# Building a minibinder around a methionine on Ecp2

A methionine on a short helix sits at the heart of this binding site, with two tyrosines nearby and a tryptophan off to one side. The site belongs to an Ecp2 effector domain-containing protein from Sordaria, and our binder has 65 residues and three helices. Every structure and binding effect here is predicted by computer, not measured in a lab.

The target sequence: MRVSTLMTVVASTIGLANATAIPANTTLSARDWPVLDATAGDWSVACTKDFDPPADNNHGTAVTMEIYYGINYLRTVPGQPEEHRNVCGRVSCSWKSAIYWCNEEKDHGLRLASYGDIADGAQAIMDKCEDGTDLRGKAVTSSGDGKKWSVVVVKAKC

The starting binder: SWTLEKYFKNITEKNLKKLLDFFIEIGNLEKFKQFKDEFNKYSKDPEKQKLVEEAYEKLKRIKAQ

The predicted pose of the binder on its target:
């Protein structure tokens, strides 16, 4: 009955509230996710193999200088990256060297402010994990409102 | 933070040879030429520049076969 009253209040978009208000029904899409605050806290970086590689199940190392070029590329890409709950997307791949970002939230989508935010995560991995010519790592961060996401650098077939 | 300038200025001969072997394995002359030009921009060590040039010439000979 009280849940039904809430549903009846939704129907009041027409009559209950205001003779002067025009209720506007909007169709919400998965792409209406709020944009995350790009100034979210520090990166937690791991350079080891104990993380799930994205989609292609590749556990190999990327080439450090190819990831550097990928970082520069990402800083030029316009738009706001979007990813469904618990999904990773590949945003750069060159010469078997890939950059991914992952939505670490289990129950909703995320929308980043820019591809530059992903580049910042890849840079954090570069700064901590570079080992001569090889690079592999994961950087995890939270937005200002506590939404978790990550960047992954690994070998991948391009 | 890591940059290509710092990397090439400080790269050891061991790591340079590993990187050169990687680019020879790729077997792409255009990519190797791009790498060589960028390496020479930042590294002024004549012995390392020579190593890069010799590896580039090796790849050119391989591709001419």
């Amino acid at each position: 009955m009280r849940v039904s009253t809430l549903m009846t209040v939704v129907a009041s978009t027409i009559g209950l509230a205001n003779a002067t208000a025009i209720p506007a029904n909007t169709t919400l899409s998965a792409r209406d996710w709020p944009v995350l605050d790009a100034t979210a806290g520090d990166w937690s970086v791991a350079c080891t193999k104990d993380f799930d590689p994205p989609a292609d199940n590749n556990h190999g190392t990327a080439v450090t200088m190819e990831i550097y070029y990928g970082i520069n590329y990402l800083r030029t890409v316009p738009g706001q990256p979007e990813e469904h709950r618990n999904v990773c997307g590949r945003v750069s791949c060159s010469w078997k060297s890939a950059i991914y970002w992952c939505n670490e939230e289990k129950d909703h989508g995320l929308r980043l402010a820019s591809y530059g935010d992903i580049a910042d995560g890849a840079q954090a991995i570069m700064d901590k994990c570079e080992d001569g010519t090889d690079l592999r790592g994961k950087a995890v961060t939270s937005s200002g409102d506590g939404k978790k996401w990550s960047v992954v650098v690994v070998k991948a077939k391009c | 933070s890591w940059t290509l300038e710092k990397y090439f200025k400080n790269i050891t001969e061991k790591n340079l040879k590993k990187l050169l072997d990687f680019f020879i394995e790729i077997g792409n002359l255009e990519k190797f030429k791009q790498f060589k030009d960028e390496f020479n921009k930042y590294s002024k060590d004549p012995e390392k520049q020579k190593l890069v040039e010799e590896a580039y010439e090796k790849l050119k000979r391989i591709k001419a076969q």

The binder begins with Leu19, Phe8, Phe23 and Phe35 gathered around the target's Met65. Each mutant is made from the best design so far, called the reference, and compared with it.

## The N-terminus and its neighbours

Is a mutant changing serine 1 to methionine and tryptophan 2 to lysine going to bind worse? No, it is predicted to bind better, and becomes the reference. Met1 rests against the target's Gln123, which serine only grazed. Lys2 gives up the ring's contacts with the target's Thr64 and Tyr68 but forms a salt bridge to its Glu130, while the binder's Tyr7 picks up Thr64 and Tyr68. Either substitution could be responsible.

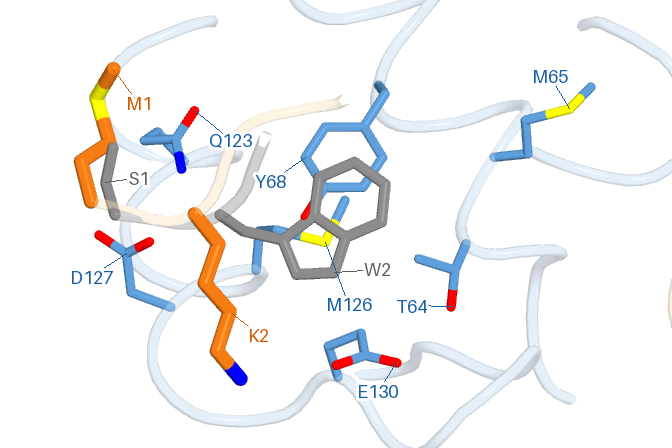
Serine 1 to methionine and tryptophan 2 to lysine near Gln123 and Glu130, with old side chains gray, new ones orange and target residues blue. In every panel, a dashed line is a polar contact in that particular model; the text counts only contacts that most of the models share.

Does changing leucine 4 to alanine and lysine 31 to arginine strengthen binding? No, predicted binding gets far weaker, with no reliable docked structure. Leu4, in the first helix, covered the target's Tyr68 and Tyr69; Lys31, in the third, paired with its Glu66 and touched Trp95. Arginine keeps the charge, so the shrunken leucine is the likelier suspect, though the two are not separated.

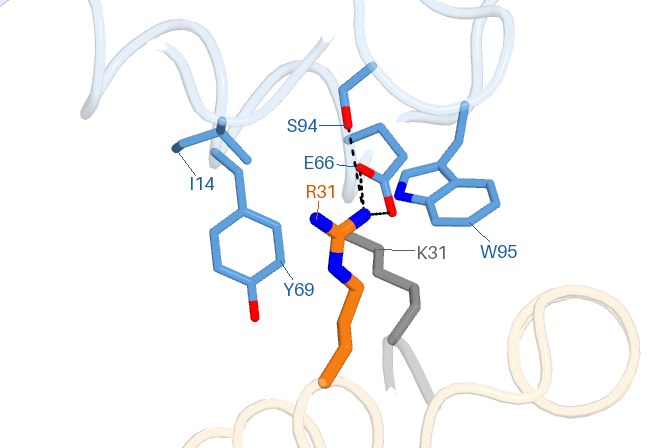
Lysine 31 to arginine near the target's Glu66, Tyr69 and Trp95.

If we swap tyrosine 7 to serine, does the binder hold on any differently? Yes, its modelled hold is far poorer, and its placement becomes uncertain. This first-helix tyrosine lay against the target's Thr64, Tyr68 and Gly132 and hydrogen bonded to the Gly132 backbone. Serine has a hydroxyl too, but probably lacks the reach and surface for either job.

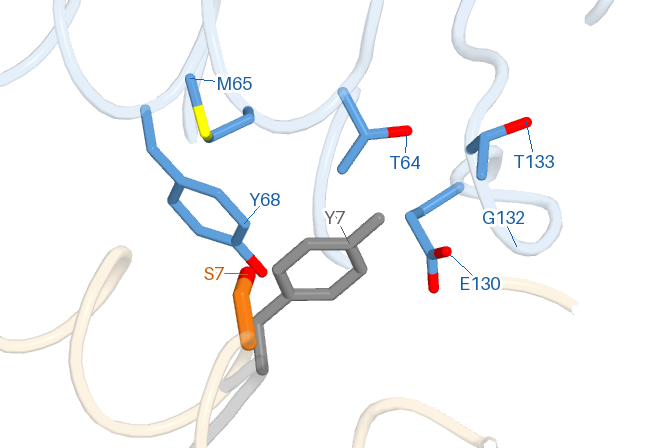
Tyrosine 7 to serine, overlaid on the reference pose near the target's Thr64, Tyr68 and Gly132.

Will changing methionine 1 to tyrosine, phenylalanine 22 to tyrosine and lysine 31 to asparagine make binding worse? Yes, far worse in the prediction, which yields no trustworthy complex. The original residues met the target at Gln123, at Val63, and at Glu66 and Trp95, respectively. Asparagine cannot replace lysine's salt bridge, but the blame could lie with any of the three.

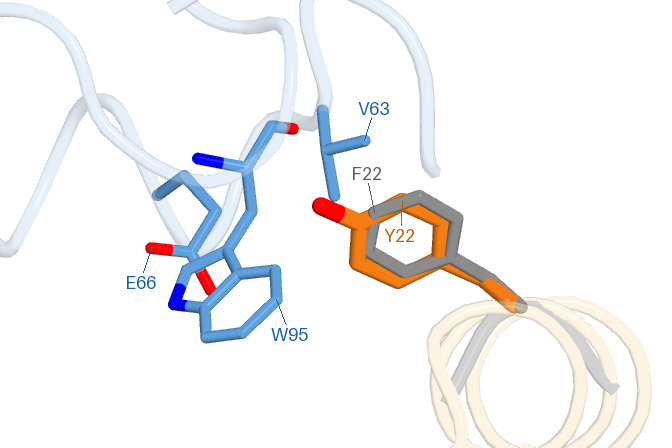
Phenylalanine 22 to tyrosine, overlaid on the reference pose beside the target's Val63, Glu66 and Trp95.

Does lysine 2 to methionine tighten binding? No, computed binding weakens. The backbone still hydrogen bonds to the target's Gln123 and Asp127, and adds Tyr68, but the salt bridge to Glu130 disappears. This acidic corner seems to favor a side chain with a polar partner to offer.

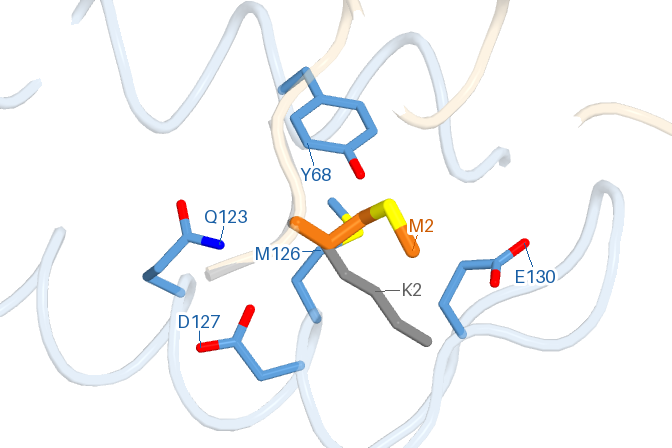
Lysine 2 to methionine beside the target's Met126, Asp127 and Glu130.

## Around Trp95 and Met65

With isoleucine 26 changed to glutamine, does the binder's grip differ? Yes, it is predicted to hold on better, and this mutant is the new reference. Isoleucine, late in the second helix, simply leaned on the target's Trp95. Glutamine keeps that contact and adds a hydrogen bond to the target's Glu66, which plausibly outweighs the binder's Asn28 and Lys31 losing touch with Trp95.

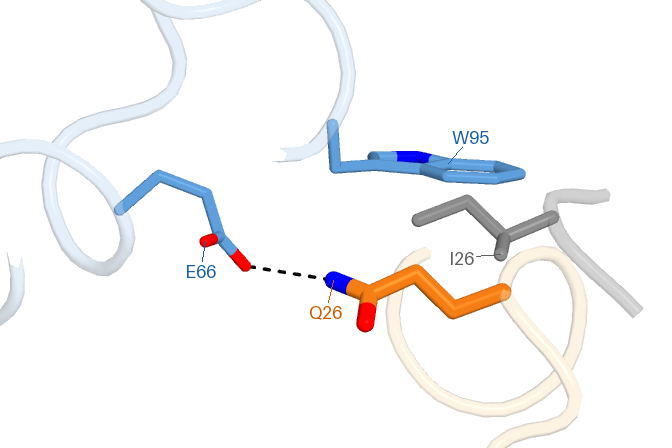
Isoleucine 26 to glutamine with the target's Glu66 and Trp95.

Is the leucine 19 to phenylalanine mutant going to bind worse? Yes, the prediction is worse. Leucine touched the target's Met65 from the second helix, and phenylalanine extends to Val63 and Thr133 as well. The added contacts do not explain the decline; perhaps the rigid ring fits this space less comfortably.

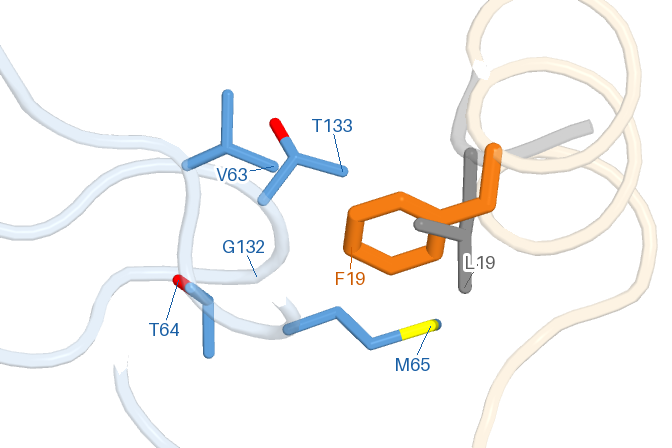
Leucine 19 to phenylalanine among the target's Val63, Met65 and Thr133.

Does phenylalanine 8 to tryptophan strengthen binding? No, modelled binding gets weaker. Both rings reach the target's Met65 from the first helix, but with tryptophan the binder's Leu19 loses its own contact there. The larger ring may crowd the cluster, and fresh contacts with the target's Trp95 do not compensate.

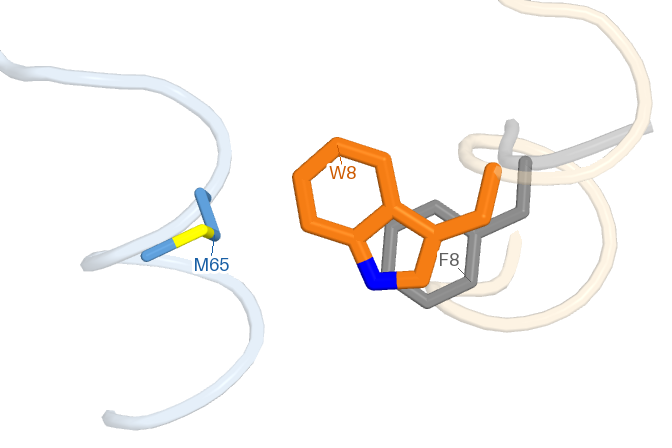
Phenylalanine 8 to tryptophan against the target's Met65.

## The Gly132 loop and the end of the second helix

If we swap asparagine 15 to aspartate, does the hold change? Yes, the predicted hold improves, and we carry the substitution forward. Asparagine touched the target's Gly132 and Thr133, whereas aspartate keeps only Gly132. Meanwhile, the binder's Thr3 takes over from Lys2 in hydrogen bonding to the target's Gln123 and Asp127. These shifts offer no clear reason for the gain.

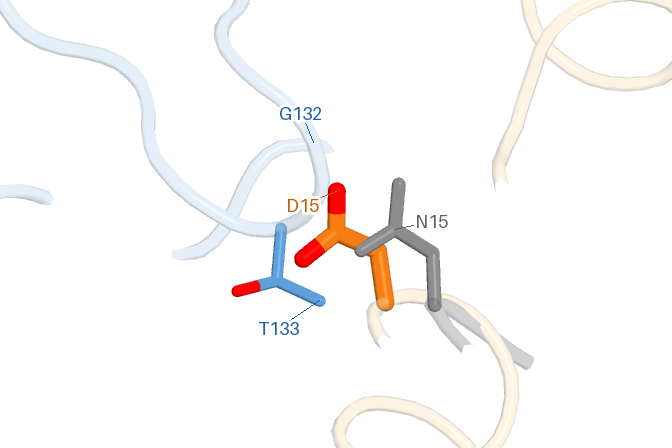
Asparagine 15 to aspartate beside the target's Gly132 and Thr133.

Will aspartate 15 to glutamate make binding worse? Yes, it is computed to be far worse. Contact with the target's Gly132 survives, but the extra methylene brings the negative charge close to the target's Asp131. Repulsion is the likely cause, and would explain why the shorter acid is tolerated.

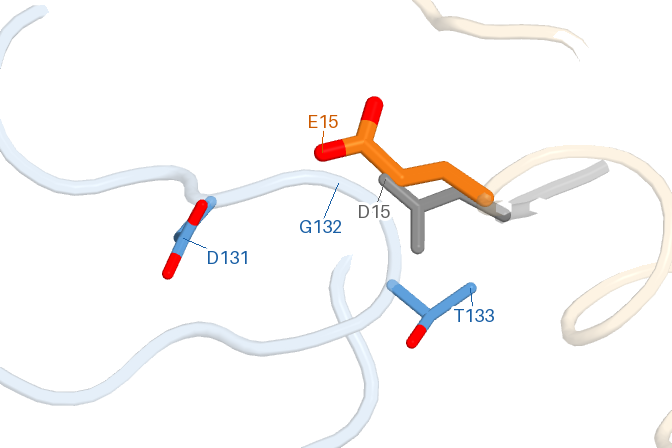
Aspartate 15 to glutamate near the target's Asp131 and Gly132.

Does asparagine 28 to aspartate strengthen binding? Yes, predicted binding is stronger, so this becomes the reference. Neither residue, in the loop after the second helix, keeps steady contact with the target. Far away, Lys2 displaces Thr3, its backbone bonding to the target's Tyr68 and Gln123. Any benefit appears indirect.

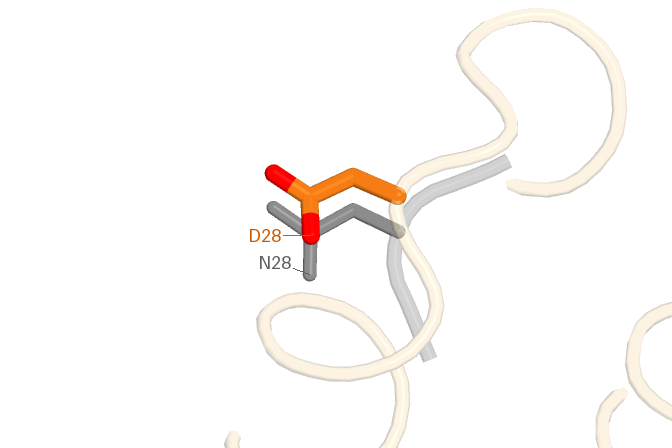
Asparagine 28 to aspartate, with no target residue near enough to draw.

## The two tyrosines and the Val63 edge

If we change methionine 1 to serine, leucine 4 to phenylalanine and lysine 18 to threonine, does the binder hold on differently? Yes, it loses much of its modelled hold. Ser1 leaves the target's Gln123, Phe4 trades Met65 for Met126, and Thr18 lacks lysine's hydrogen bond to Thr133. The binder's Lys2 also loses its backbone bonds to Tyr68 and Gln123. The damage cannot be assigned to one substitution.

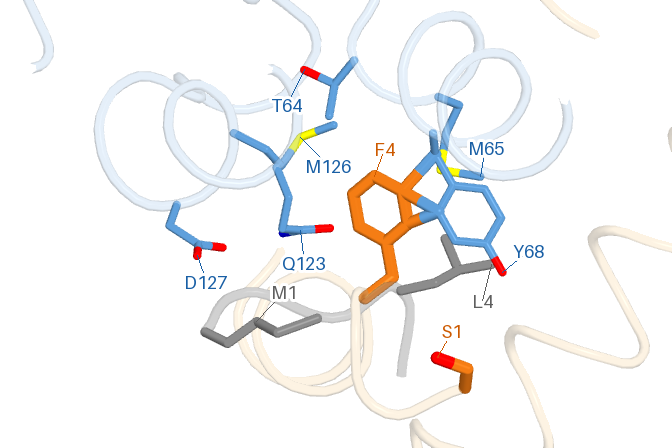
Methionine 1 to serine and leucine 4 to phenylalanine near the target's Met65, Tyr68, Gln123 and Met126.

Is phenylalanine 8 to tyrosine going to weaken binding? Yes, and the predicted drop is large. The ring stays on the target's Met65 and gains a hydrogen bond to Tyr69, but the binder's Leu4 leaves Met65, and residues 2 and 3 lose their backbone bonds to Tyr68. As with tryptophan, enlarging this ring seems to unsettle its neighbours.

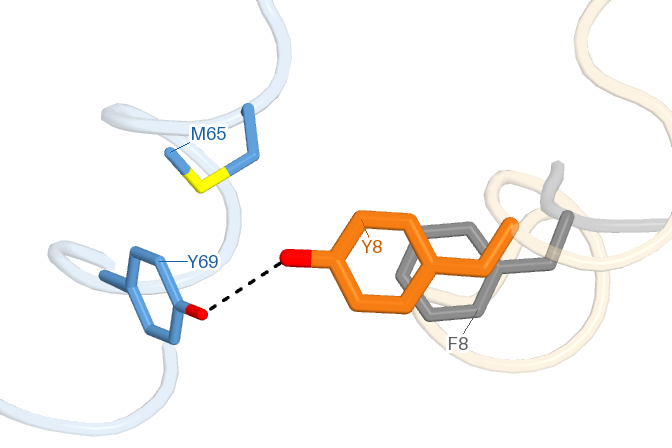
Phenylalanine 8 to tyrosine with the target's Met65 and Tyr69.

Does phenylalanine 22 to tryptophan improve binding? No, computed binding gets far weaker. In this reference the second-helix phenylalanine meets the target's Val63, Glu66 and Trp95, as does tryptophan. At the N-terminus, Thr3 again takes over contacts from Lys2. The local contacts leave the result unexplained, though excess bulk is plausible.

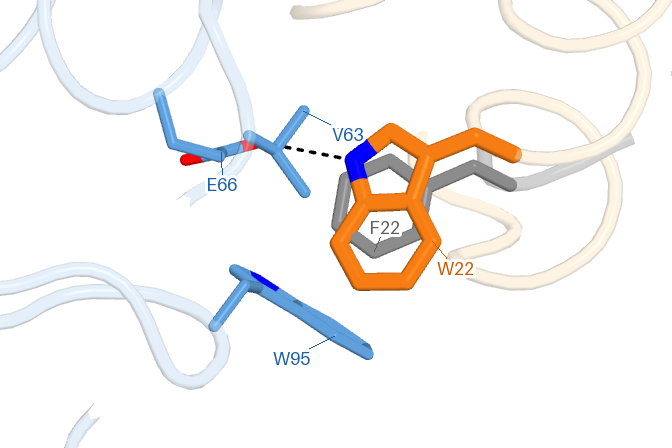
Phenylalanine 22 to tryptophan among the target's Val63, Glu66 and Trp95.

## Both flanks and the centre

Does the grip change with lysine 2 to phenylalanine, phenylalanine 22 to tyrosine and glutamine 26 to threonine? Yes, it is predicted to loosen. Tyr22 keeps the same neighbours, but Thr26 loses the hydrogen bond to the target's Glu66. Phe2 gains contact with the target's Thr64 while giving up the Glu130 salt bridge and the backbone bonds to Tyr68 and Gln123. Polar losses on both flanks may be responsible.

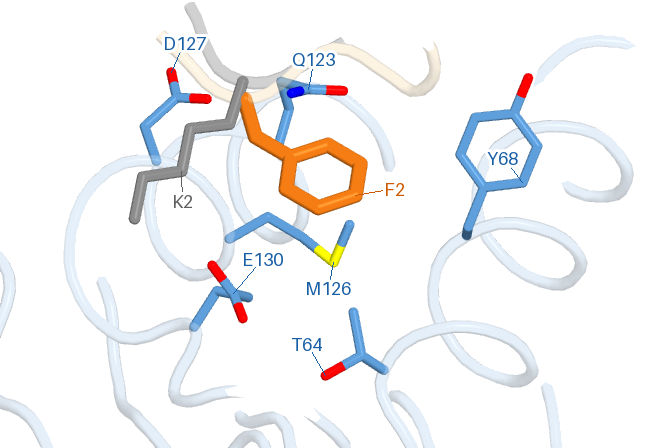
Lysine 2 to phenylalanine near the target's Thr64, Asp127 and Glu130.

Will a mutant with lysine 2 to tryptophan, phenylalanine 22 to isoleucine and glutamate 38 to phenylalanine bind worse? No, it is expected to bind better, and takes over as the reference. Trp2 spreads across the target's Thr64, Tyr68 and Met126 and hydrogen bonds to Glu130, a bond the starting tryptophan lacked. The smaller Ile22 keeps Val63 and Trp95 but releases Glu66, and the binder's Glu25 now reaches Trp95. Position 38, in the third helix, has no lasting target contact before or after. No substitution earns the credit alone.

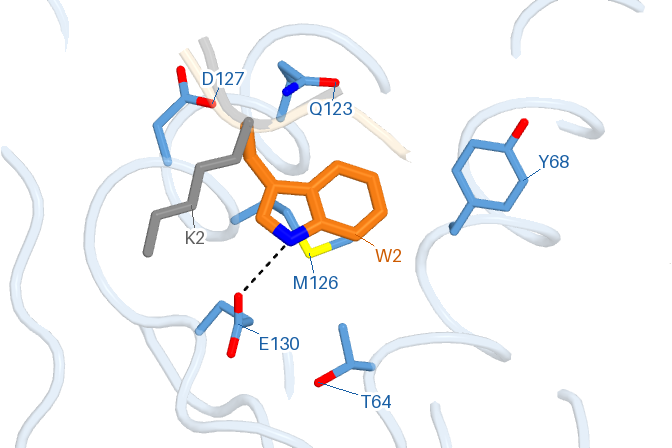
Lysine 2 to tryptophan among the target's Thr64, Tyr68, Met126 and Glu130.

Does leucine 4 to phenylalanine, by itself, strengthen binding? No, predicted binding gets weaker. Leucine spans the target's Met65 and Tyr68, while the ring retains only Tyr68. The binder's Trp2 also loses the target's Thr64, and its Phe23 loses Tyr69. Leucine's branched shape apparently fits better.

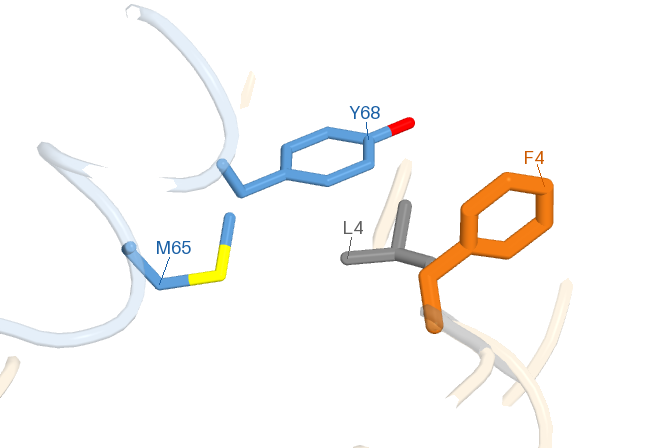
Leucine 4 to phenylalanine beside the target's Met65 and Tyr68.

If we swap tyrosine 7 to glutamine and phenylalanine 8 to proline, is the hold any different? Yes, the computed hold is far poorer, with no dependable binding arrangement. The mutant removes two rings that touched the target's Met65, including the tyrosine bonded to Gly132. Proline may also disrupt the first helix, so there are several possible causes.

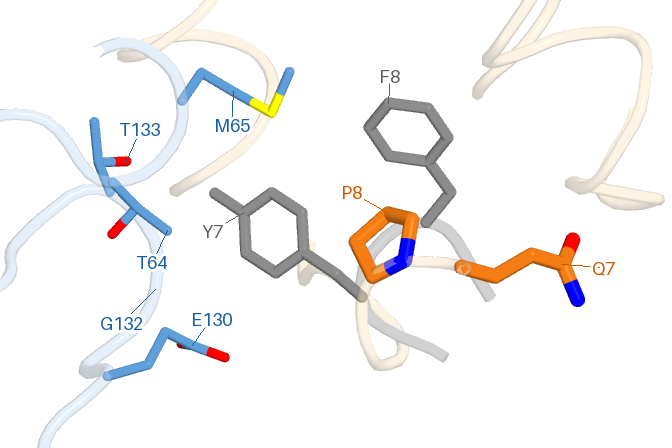
Tyrosine 7 to glutamine and phenylalanine 8 to proline, overlaid on the reference pose near the target's Met65 and Gly132.

Are lysine 18 to histidine and phenylalanine 35 to lysine going to make binding worse? Yes, far worse by prediction. His18 hydrogen bonds to the target's Thr133 but lacks lysine's salt bridge to Asp134. Lys35 leaves the target's Met65 for Tyr69, and the binder's Lys31 loses its salt bridge to Glu66. A charge in the greasy cluster is probably costly, though it is not tested alone.

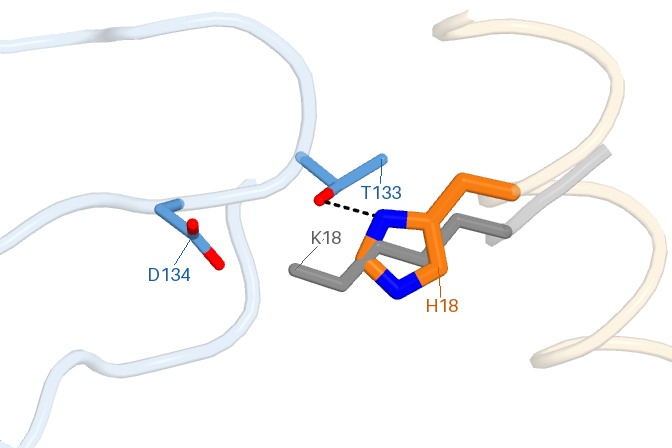
Lysine 18 to histidine beside the target's Thr133 and Asp134.

## What this target wants

The best design is the mutant that brings in Trp2, Ile22 and Phe38, and it also carries Met1, Asp15, Gln26 and Asp28. Its modelled interface is confident, and it is predicted to bind far better than the start.

The final sequence: MWTLEKYFKNITEKDLKKLLDIFIEQGDLEKFKQFKDFFNKYSKDPEKQKLVEEAYEKLKRIKAQ

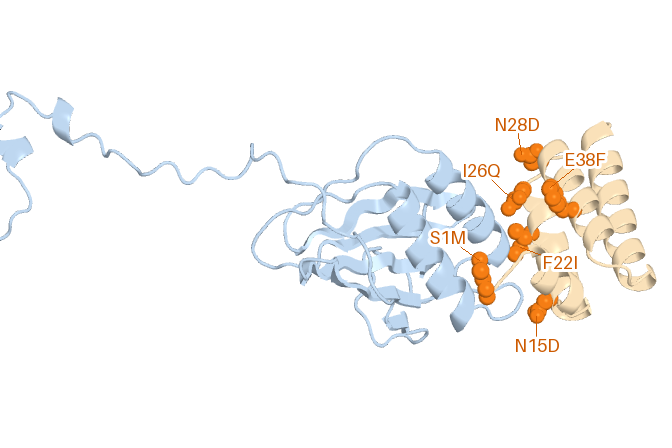
The final complex, with the target pale blue, the binder pale orange and side chains that differ from the start as orange spheres.

The predictions favor a snug hydrophobic cluster around the target's Met65, built from the binder's Leu4, Phe8, Leu19, Phe23 and Phe35, with Tyr7 reaching across to the Gly132 backbone. Around the rim they favor side chains that combine contact surface with a polar group: tryptophan or lysine at position 2 for the target's Glu130, and glutamine at 26 for its Glu66 and Trp95. The binder's Lys18 and Lys31 supply salt bridges to Asp134 and Glu66, though neither is changed in isolation. Aspartate is preferred at 15 and 28, for reasons that remain unclear.

The same predictions argue against larger side chains at binder positions 4, 8, 19 and 22, against shrinking Tyr7, and against a long acid at 15 that approaches the target's Asp131.